Student: The target is ribosome-binding factor A from Verrucomicrobiota: MTTRAIRVSEVIRRELSWCFQREVELEGLVLTISAVETSADLKEASIFVSLFDASIPEENLLMILNRHRNEWQKWIGKRLQSKFTPRLTFKIDNSLDRGDRVLRLIEELDKETNTDS

The starting binder is: SMSMFEKIEERLNKYLSKKRQKILKKVVDYAVKHAKSPKEKSPYYKLLGNIVDAIRAGDQKLIDYYLKQLEKLTQ

Modelled complex:
Amino acid sequence: MTTRAIRVSEVIRRELSWCFQREVELEGLVLTISAVETSADLKEASIFVSLFDASIPEENLLMILNRHRNEWQKWIGKRLQSKFTPRLTFKIDNSLDRGDRVLRLIEELDKETNTDS
Amino acid sequence: SMSMFEKIEERLNKYLSKKRQKILKKVVDYAVKHAKSPKEKSPYYKLLGNIVDAIRAGDQKLIDYYLKQLEKLTQ
């Protein structure tokens, strides 16, 4: 991803997480956005969502998310300092994460912050 | 020796307020007892990774959001 696409992806991830938190249809579900991939032309964004409980089928989650897509695109558009609002495509992420990935992320953070004295 | 969850907690605590550390400790203690398989552990690792990213971004609201999501796994 380009530098601008990375920044747009970060805004989308943050703003959609906020939208998810306030959405009544998602209340009680444990889910997160695993990744946002924004196209280089900034016109499309793929949103990878992980659902961590078995309370609803994944197909039903996608139906809920798709019902709110236009509303959330408008919300995000107001928060992007860009003439384009990417079209959102929701996808289920079923990949498994491992603890060693988290440790590597922390190791990278340690190198950047120099929190030791 | 320490579990992977406890190793991650130890490393993250230096980036977290004492209030957030208490929340994380409860989550880690629960996860150590109840998440045995890779499938059961994965949600914790995904959310913990998101907390690392939120710390890197300095986004305090997002840190608290993902801590809340972790708490939901324990309920």

Tutor: None of these binders has been made or tested, so every structure and binding effect is a prediction.

Student: The first step substitutes Y15→M and L62→S in the binder. Is the prediction stronger binding, weaker binding or no change?

Tutor: Essentially no change, so the starting design remains the incumbent. On the first helix, Y15 lies against target L109, T113 and T115 and hydrogen-bonds to D110 and T113. Methionine keeps only L109, while binder R56 also reaches that leucine. Position 62 gives up just a faint touch of target S17. The tyrosine's hydrogen bonds seem dispensable in this combination.

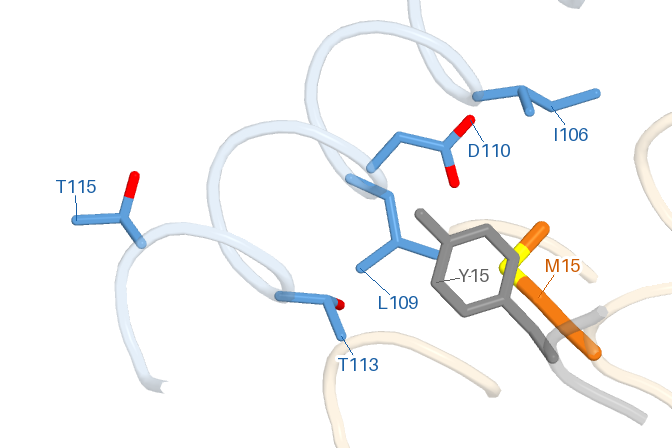
Y15→M beside target L109, D110, T113 and T115, with the old side chain gray, the new one orange and target residues blue. Here and below, any dashes link polar atoms that lie close in one sampled model; a bond that most other predictions lack is treated as absent in the text.

Student: Would you keep or drop a variant with M4→L, R11→M and L62→Y?

Tutor: Drop it; predicted binding suffers. L4 meets target G99 and L103 just as methionine does, and Y62 finds no lasting partner. M11 touches target I106 and E107 but cannot make arginine's salt bridge to D110. Binder Q69 also loses its hydrogen bond to the target's L31 backbone. These polar losses may contribute, though neither is isolated.

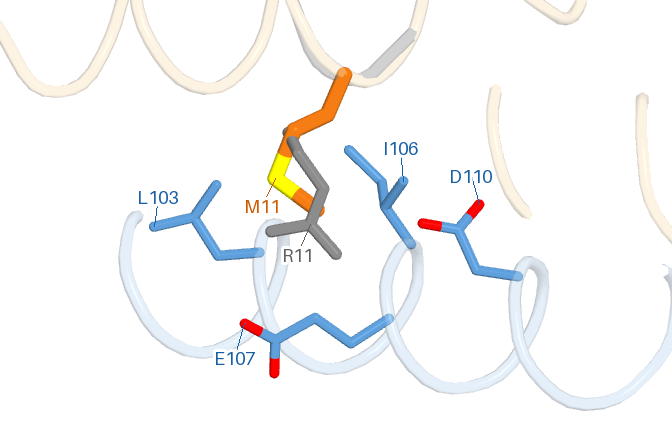
R11→M near target I106, E107 and D110, with the old binder overlaid on the new pose.

Student: Tell me whether S42→A, N50→F and D53→L affect binding.

Tutor: They seem to: predicted binding improves, and this becomes the incumbent. All three lie on the third helix. N50 hydrogen-bonds to target R13 and T32, whereas phenylalanine spreads across target T32, S50, L51, F52 and L96. Aspartate 53 only grazes target L105, but leucine reaches T32, S34 and L105. A42 rests against target D97 without serine's backbone hydrogen bond. Covering this largely nonpolar patch probably outweighs the lost polar bonds, although the credit belongs to the group.

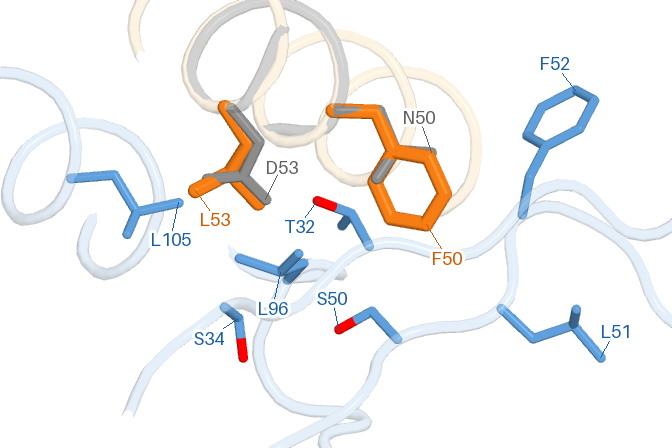
N50→F and D53→L among target T32, S34, F52, L96 and L105, with the old binder overlaid on the new pose.

Student: Explain what Y15→Q, L53→W and I55→F do to binding.

Tutor: They sharply impair it in the model. Q15 keeps target L109 and a hydrogen bond to D110 but loses the one to T113. W53 adds target L96 to leucine's partners, and F55 still meets L109. The larger rings may crowd the interface, but the contacts alone don't explain so large a loss.

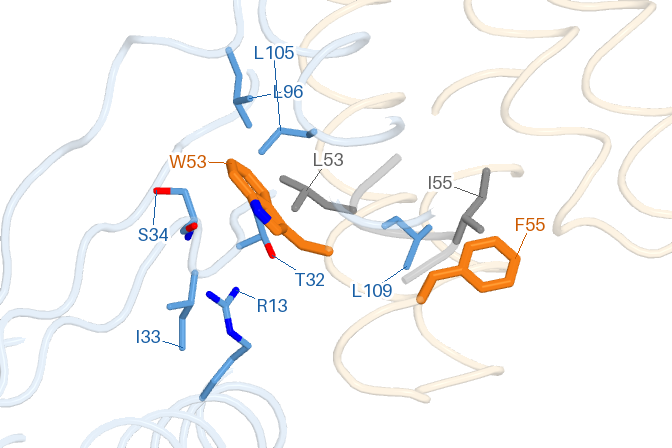
L53→W and I55→F near target T32, S34, L96, L105 and L109.

Student: Where do L12→A, L47→N and F50→K fall: stronger, weaker or unchanged?

Tutor: Weaker, by prediction. A12 hardly reaches target I106, which leucine covers, and N47 lets go of target F52. K50 hydrogen-bonds to target S50 and the L51 backbone and still touches F52 and L96, but loses T32. Each substitution removes hydrophobic surface, which the new bonds apparently cannot repay.

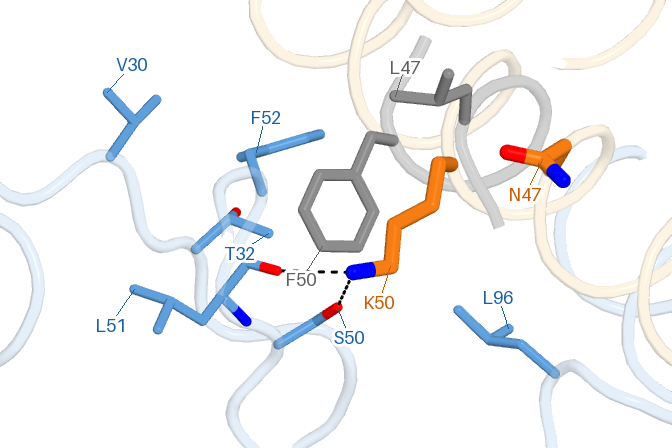
F50→K and L47→N near target T32, S50, L51, F52 and L96.

Student: Keep or drop F50→D with R56→K?

Tutor: Drop it; binding is expected to weaken. Aspartate holds none of the ring's contacts, and the binder shifts on the target. K56 keeps the salt bridge to target E112 and escapes the like charge of R13, but loses the bridge to E108. A short, charged side chain facing a nonpolar patch is the likelier problem.

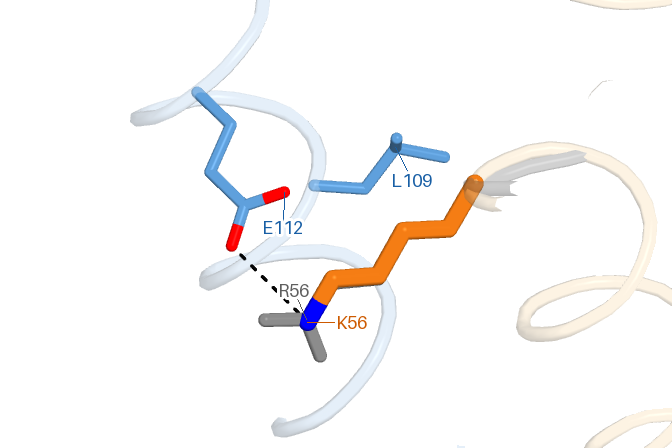
R56→K beside target L109 and E112, with the old binder overlaid on the new pose.

Student: Do R11→Y and V52→A affect binding?

Tutor: They don't appear to in the prediction, so the incumbent stays. Tyrosine trades the salt bridge with target D110 for contact along L103, I106 and D110. Binder A52 still reaches target L105 and I106, as valine does. That bridge seems replaceable, perhaps because the ring covers more of the target's helix.

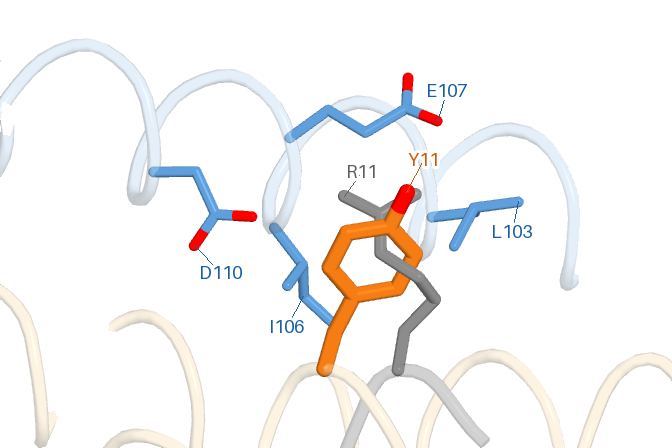
R11→Y along target L103, I106, E107 and D110.

Student: What does L47→A do to binding?

Tutor: It greatly enhances predicted binding, giving a new incumbent. Both side chains touch target F52, but with alanine, neighboring binder K46 gains a hydrogen bond to that residue's backbone, while binder A42 eases away from target D97. I infer that a small nonpolar side chain lets the third helix settle more snugly against the target's loop.

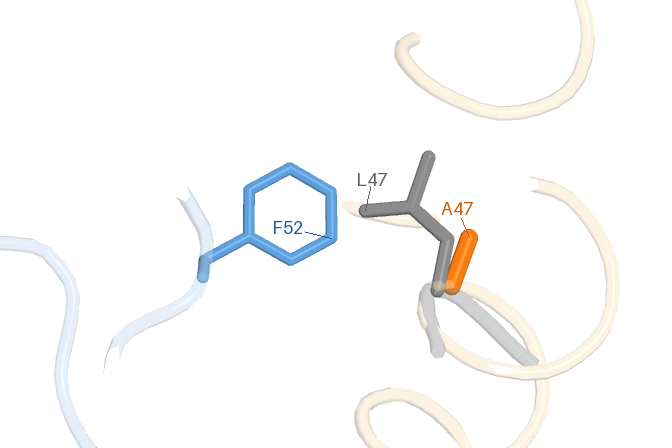
L47→A beside target F52.

Student: Sort Y45→S, L48→E and F50→H: stronger, weaker or no change?

Tutor: Much weaker in the model. S45 stays by target D97 and R98 and hydrogen-bonds to the G99 backbone, but lacks tyrosine's broad surface. E48, like leucine, only brushes target V102. H50 bonds to target S50 and retains F52 and L96, yet loses T32 and L51. Binder K46 also loses its hold on target L51 and L96. Polar replacements seem to suit this face poorly.

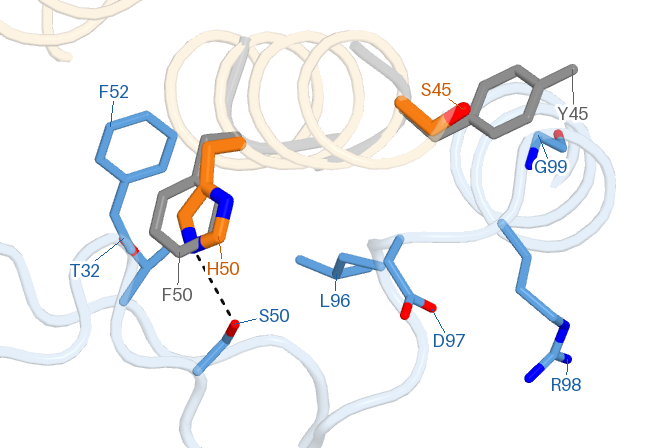
F50→H and Y45→S near target S50, F52, L96, D97, R98 and G99.

Student: Would you keep L48→M?

Tutor: It could go either way; predicted binding doesn't shift, and the incumbent stands. Both residues only skim target V102, so this looks like a like-for-like exchange at the margin of the interface.

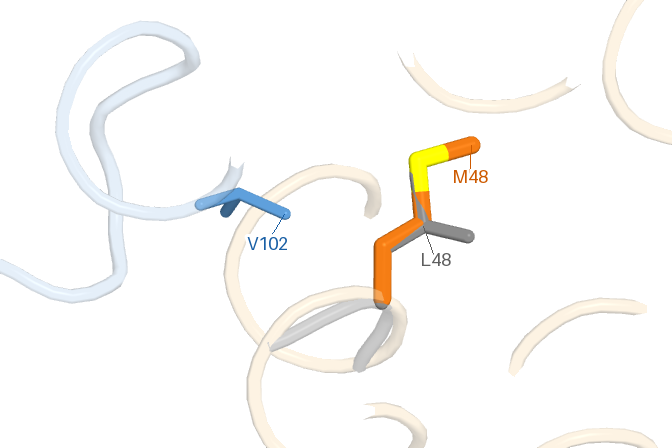
L48→M near target V102.

Student: Tell me whether Y15→I and A47→N matter.

Tutor: They seem to: modelled binding falls steeply. Isoleucine scarcely reaches target L109 and D110 and lacks tyrosine's hydrogen bonds, and binder K14 loses its salt bridge to D110. N47 still touches target F52, but puts a larger, polar group there. Since methionine is tolerated at 15 earlier, losing L109 may matter more than losing the hydroxyl, though either substitution could be responsible.

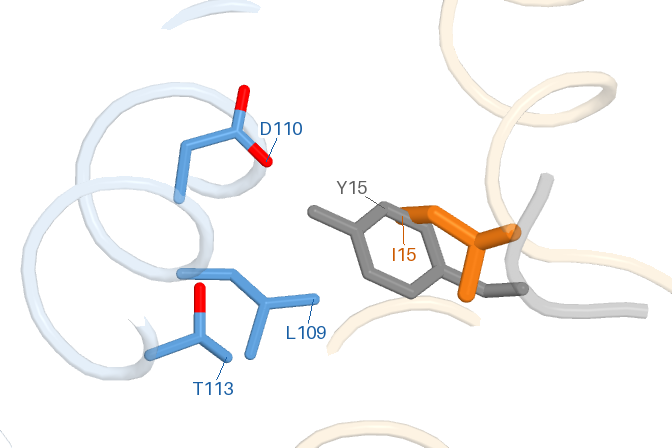
Y15→I near target L109, D110 and T113.

Student: Explain the effect of R20→Q, F50→L and I51→V.

Tutor: They badly impair predicted binding. Binder positions 20 and 51 have no persistent target contact before or after. L50 retains target T32, F52 and L96 but no longer reaches S50 and L51. Hydrophobicity alone may be insufficient without the ring's size and shape, although effects within the binder could also contribute.

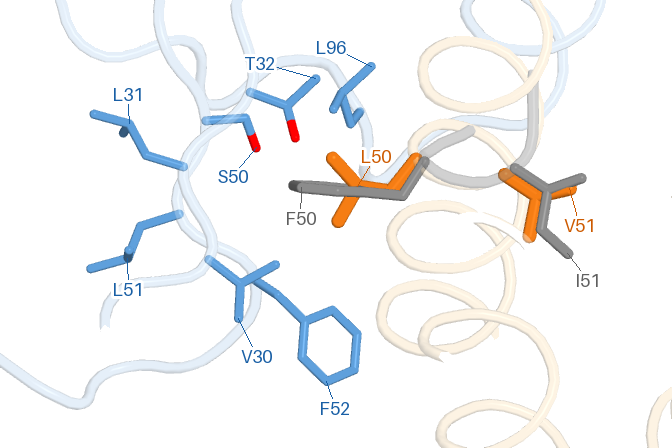
F50→L among target T32, S50, L51, F52 and L96.

Student: Is A42→Y stronger, weaker or the same?

Tutor: The prediction is weaker. Tyrosine makes fuller contact with target D97 than alanine does, but binder K46 loses target L96. The bulky ring may disturb how this end of the helix sits against the loop.

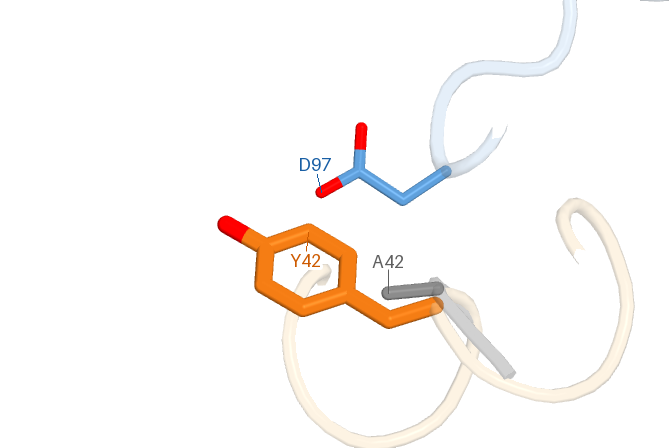
A42→Y beside target D97.

Student: Keep or drop F50→Y?

Tutor: Drop it; predicted binding suffers severely. Tyrosine retains all of phenylalanine's partners and adds hydrogen bonds to target S50 and the backbone from S50 to F52, so the contacts don't explain the loss. Perhaps burying the hydroxyl costs more in shed water or crowding than those bonds return.

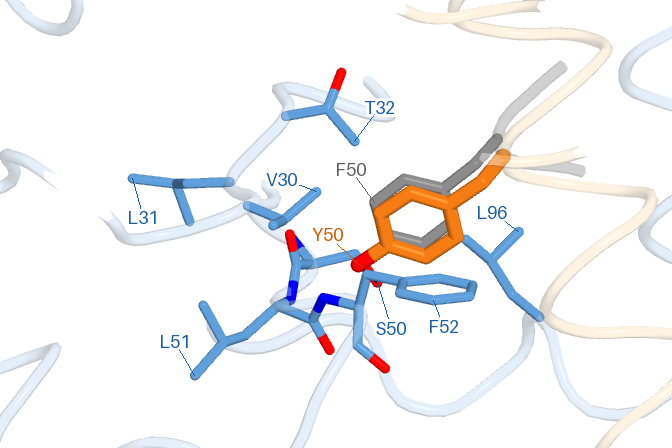
F50→Y among target T32, S50, L51, F52 and L96.

Student: Do G49→A and A57→D affect binding?

Tutor: They seem to: computed binding improves, and the variant becomes the incumbent. Glycine only brushes target V102 and L105, whereas alanine's methyl rests against L96 and may also steady the helix. Position 57, previously without a partner, forms a salt bridge with target R13. That could offset the nearby positive charge of binder R56, which gains a hydrogen bond to the target's I33 backbone while giving up E108 and L109. Either substitution, or both, may supply the gain.

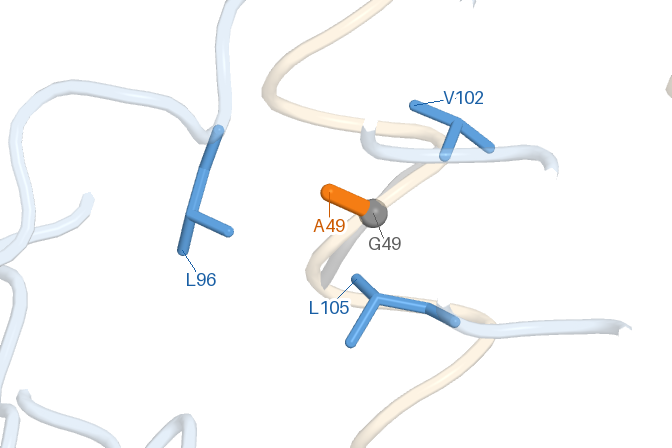
G49→A near target L96, V102 and L105.

Student: What do R11→Y, L12→D and L53→T do?

Tutor: They greatly impair predicted binding. Y11 keeps target I106 but loses the D110 salt bridge, and D12 abandons I106. T53 hydrogen-bonds to target T32 but leaves S34 and L105. Because Y11 is tolerated in an earlier pairing, I suspect the polar replacements of the two leucines. The incumbent stays.

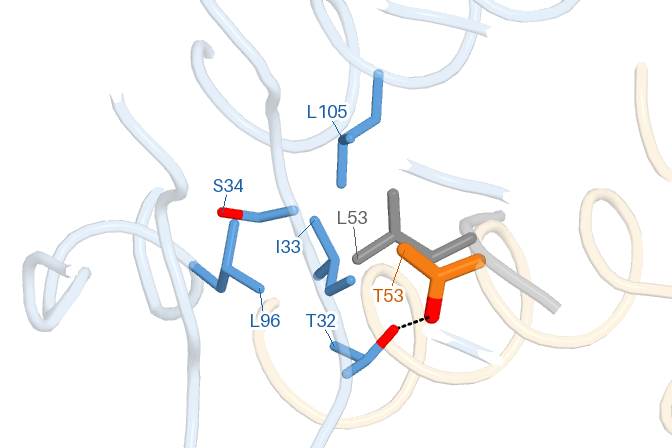
L53→T near target T32, S34 and L105.

Student: Which design is best overall, and what does this target want?

Tutor: The best carries S42→A, L47→A, G49→A, N50→F, D53→L and A57→D, and is predicted to bind far better than the start, with a confidently modelled interface.

Its sequence is: SMSMFEKIEERLNKYLSKKRQKILKKVVDYAVKHAKSPKEKAPYYKALAFIVLAIRDGDQKLIDYYLKQLEKLTQ

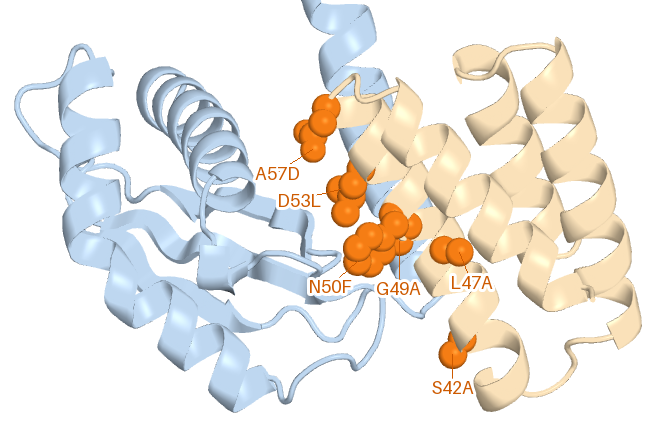
The final complex, with the target pale blue, the binder pale orange and side chains that differ from the start as orange spheres.

Tutor: The predictions favor a hydrophobic center on the binder's third helix: phenylalanine at 50 against target T32, S50, L51, F52 and L96, and leucine at 53 reaching T32, S34 and L105. Around it they favor alanine at 42, 47 and 49, with 47 the clearest case, leaving binder K46 to bond with the target's backbone and Y45 to cover D97 through G99.

On the first helix, they favor retaining nonpolar M4, I8 and L12 against the target's helix from G99 to I106, and a residue at 15 that reaches L109. At the edges, binder D57 complements target R13, and R11 and K14 pair with D110, though R11 looks replaceable.

They disfavor bulk at 42, tyrosine at 50 and, less certainly because the substitutions come in groups, other replacements at 50 or polar residues at 12, 47 and 53. Extra hydrogen bonds are no guarantee of better predicted binding where a nonpolar side chain already fits.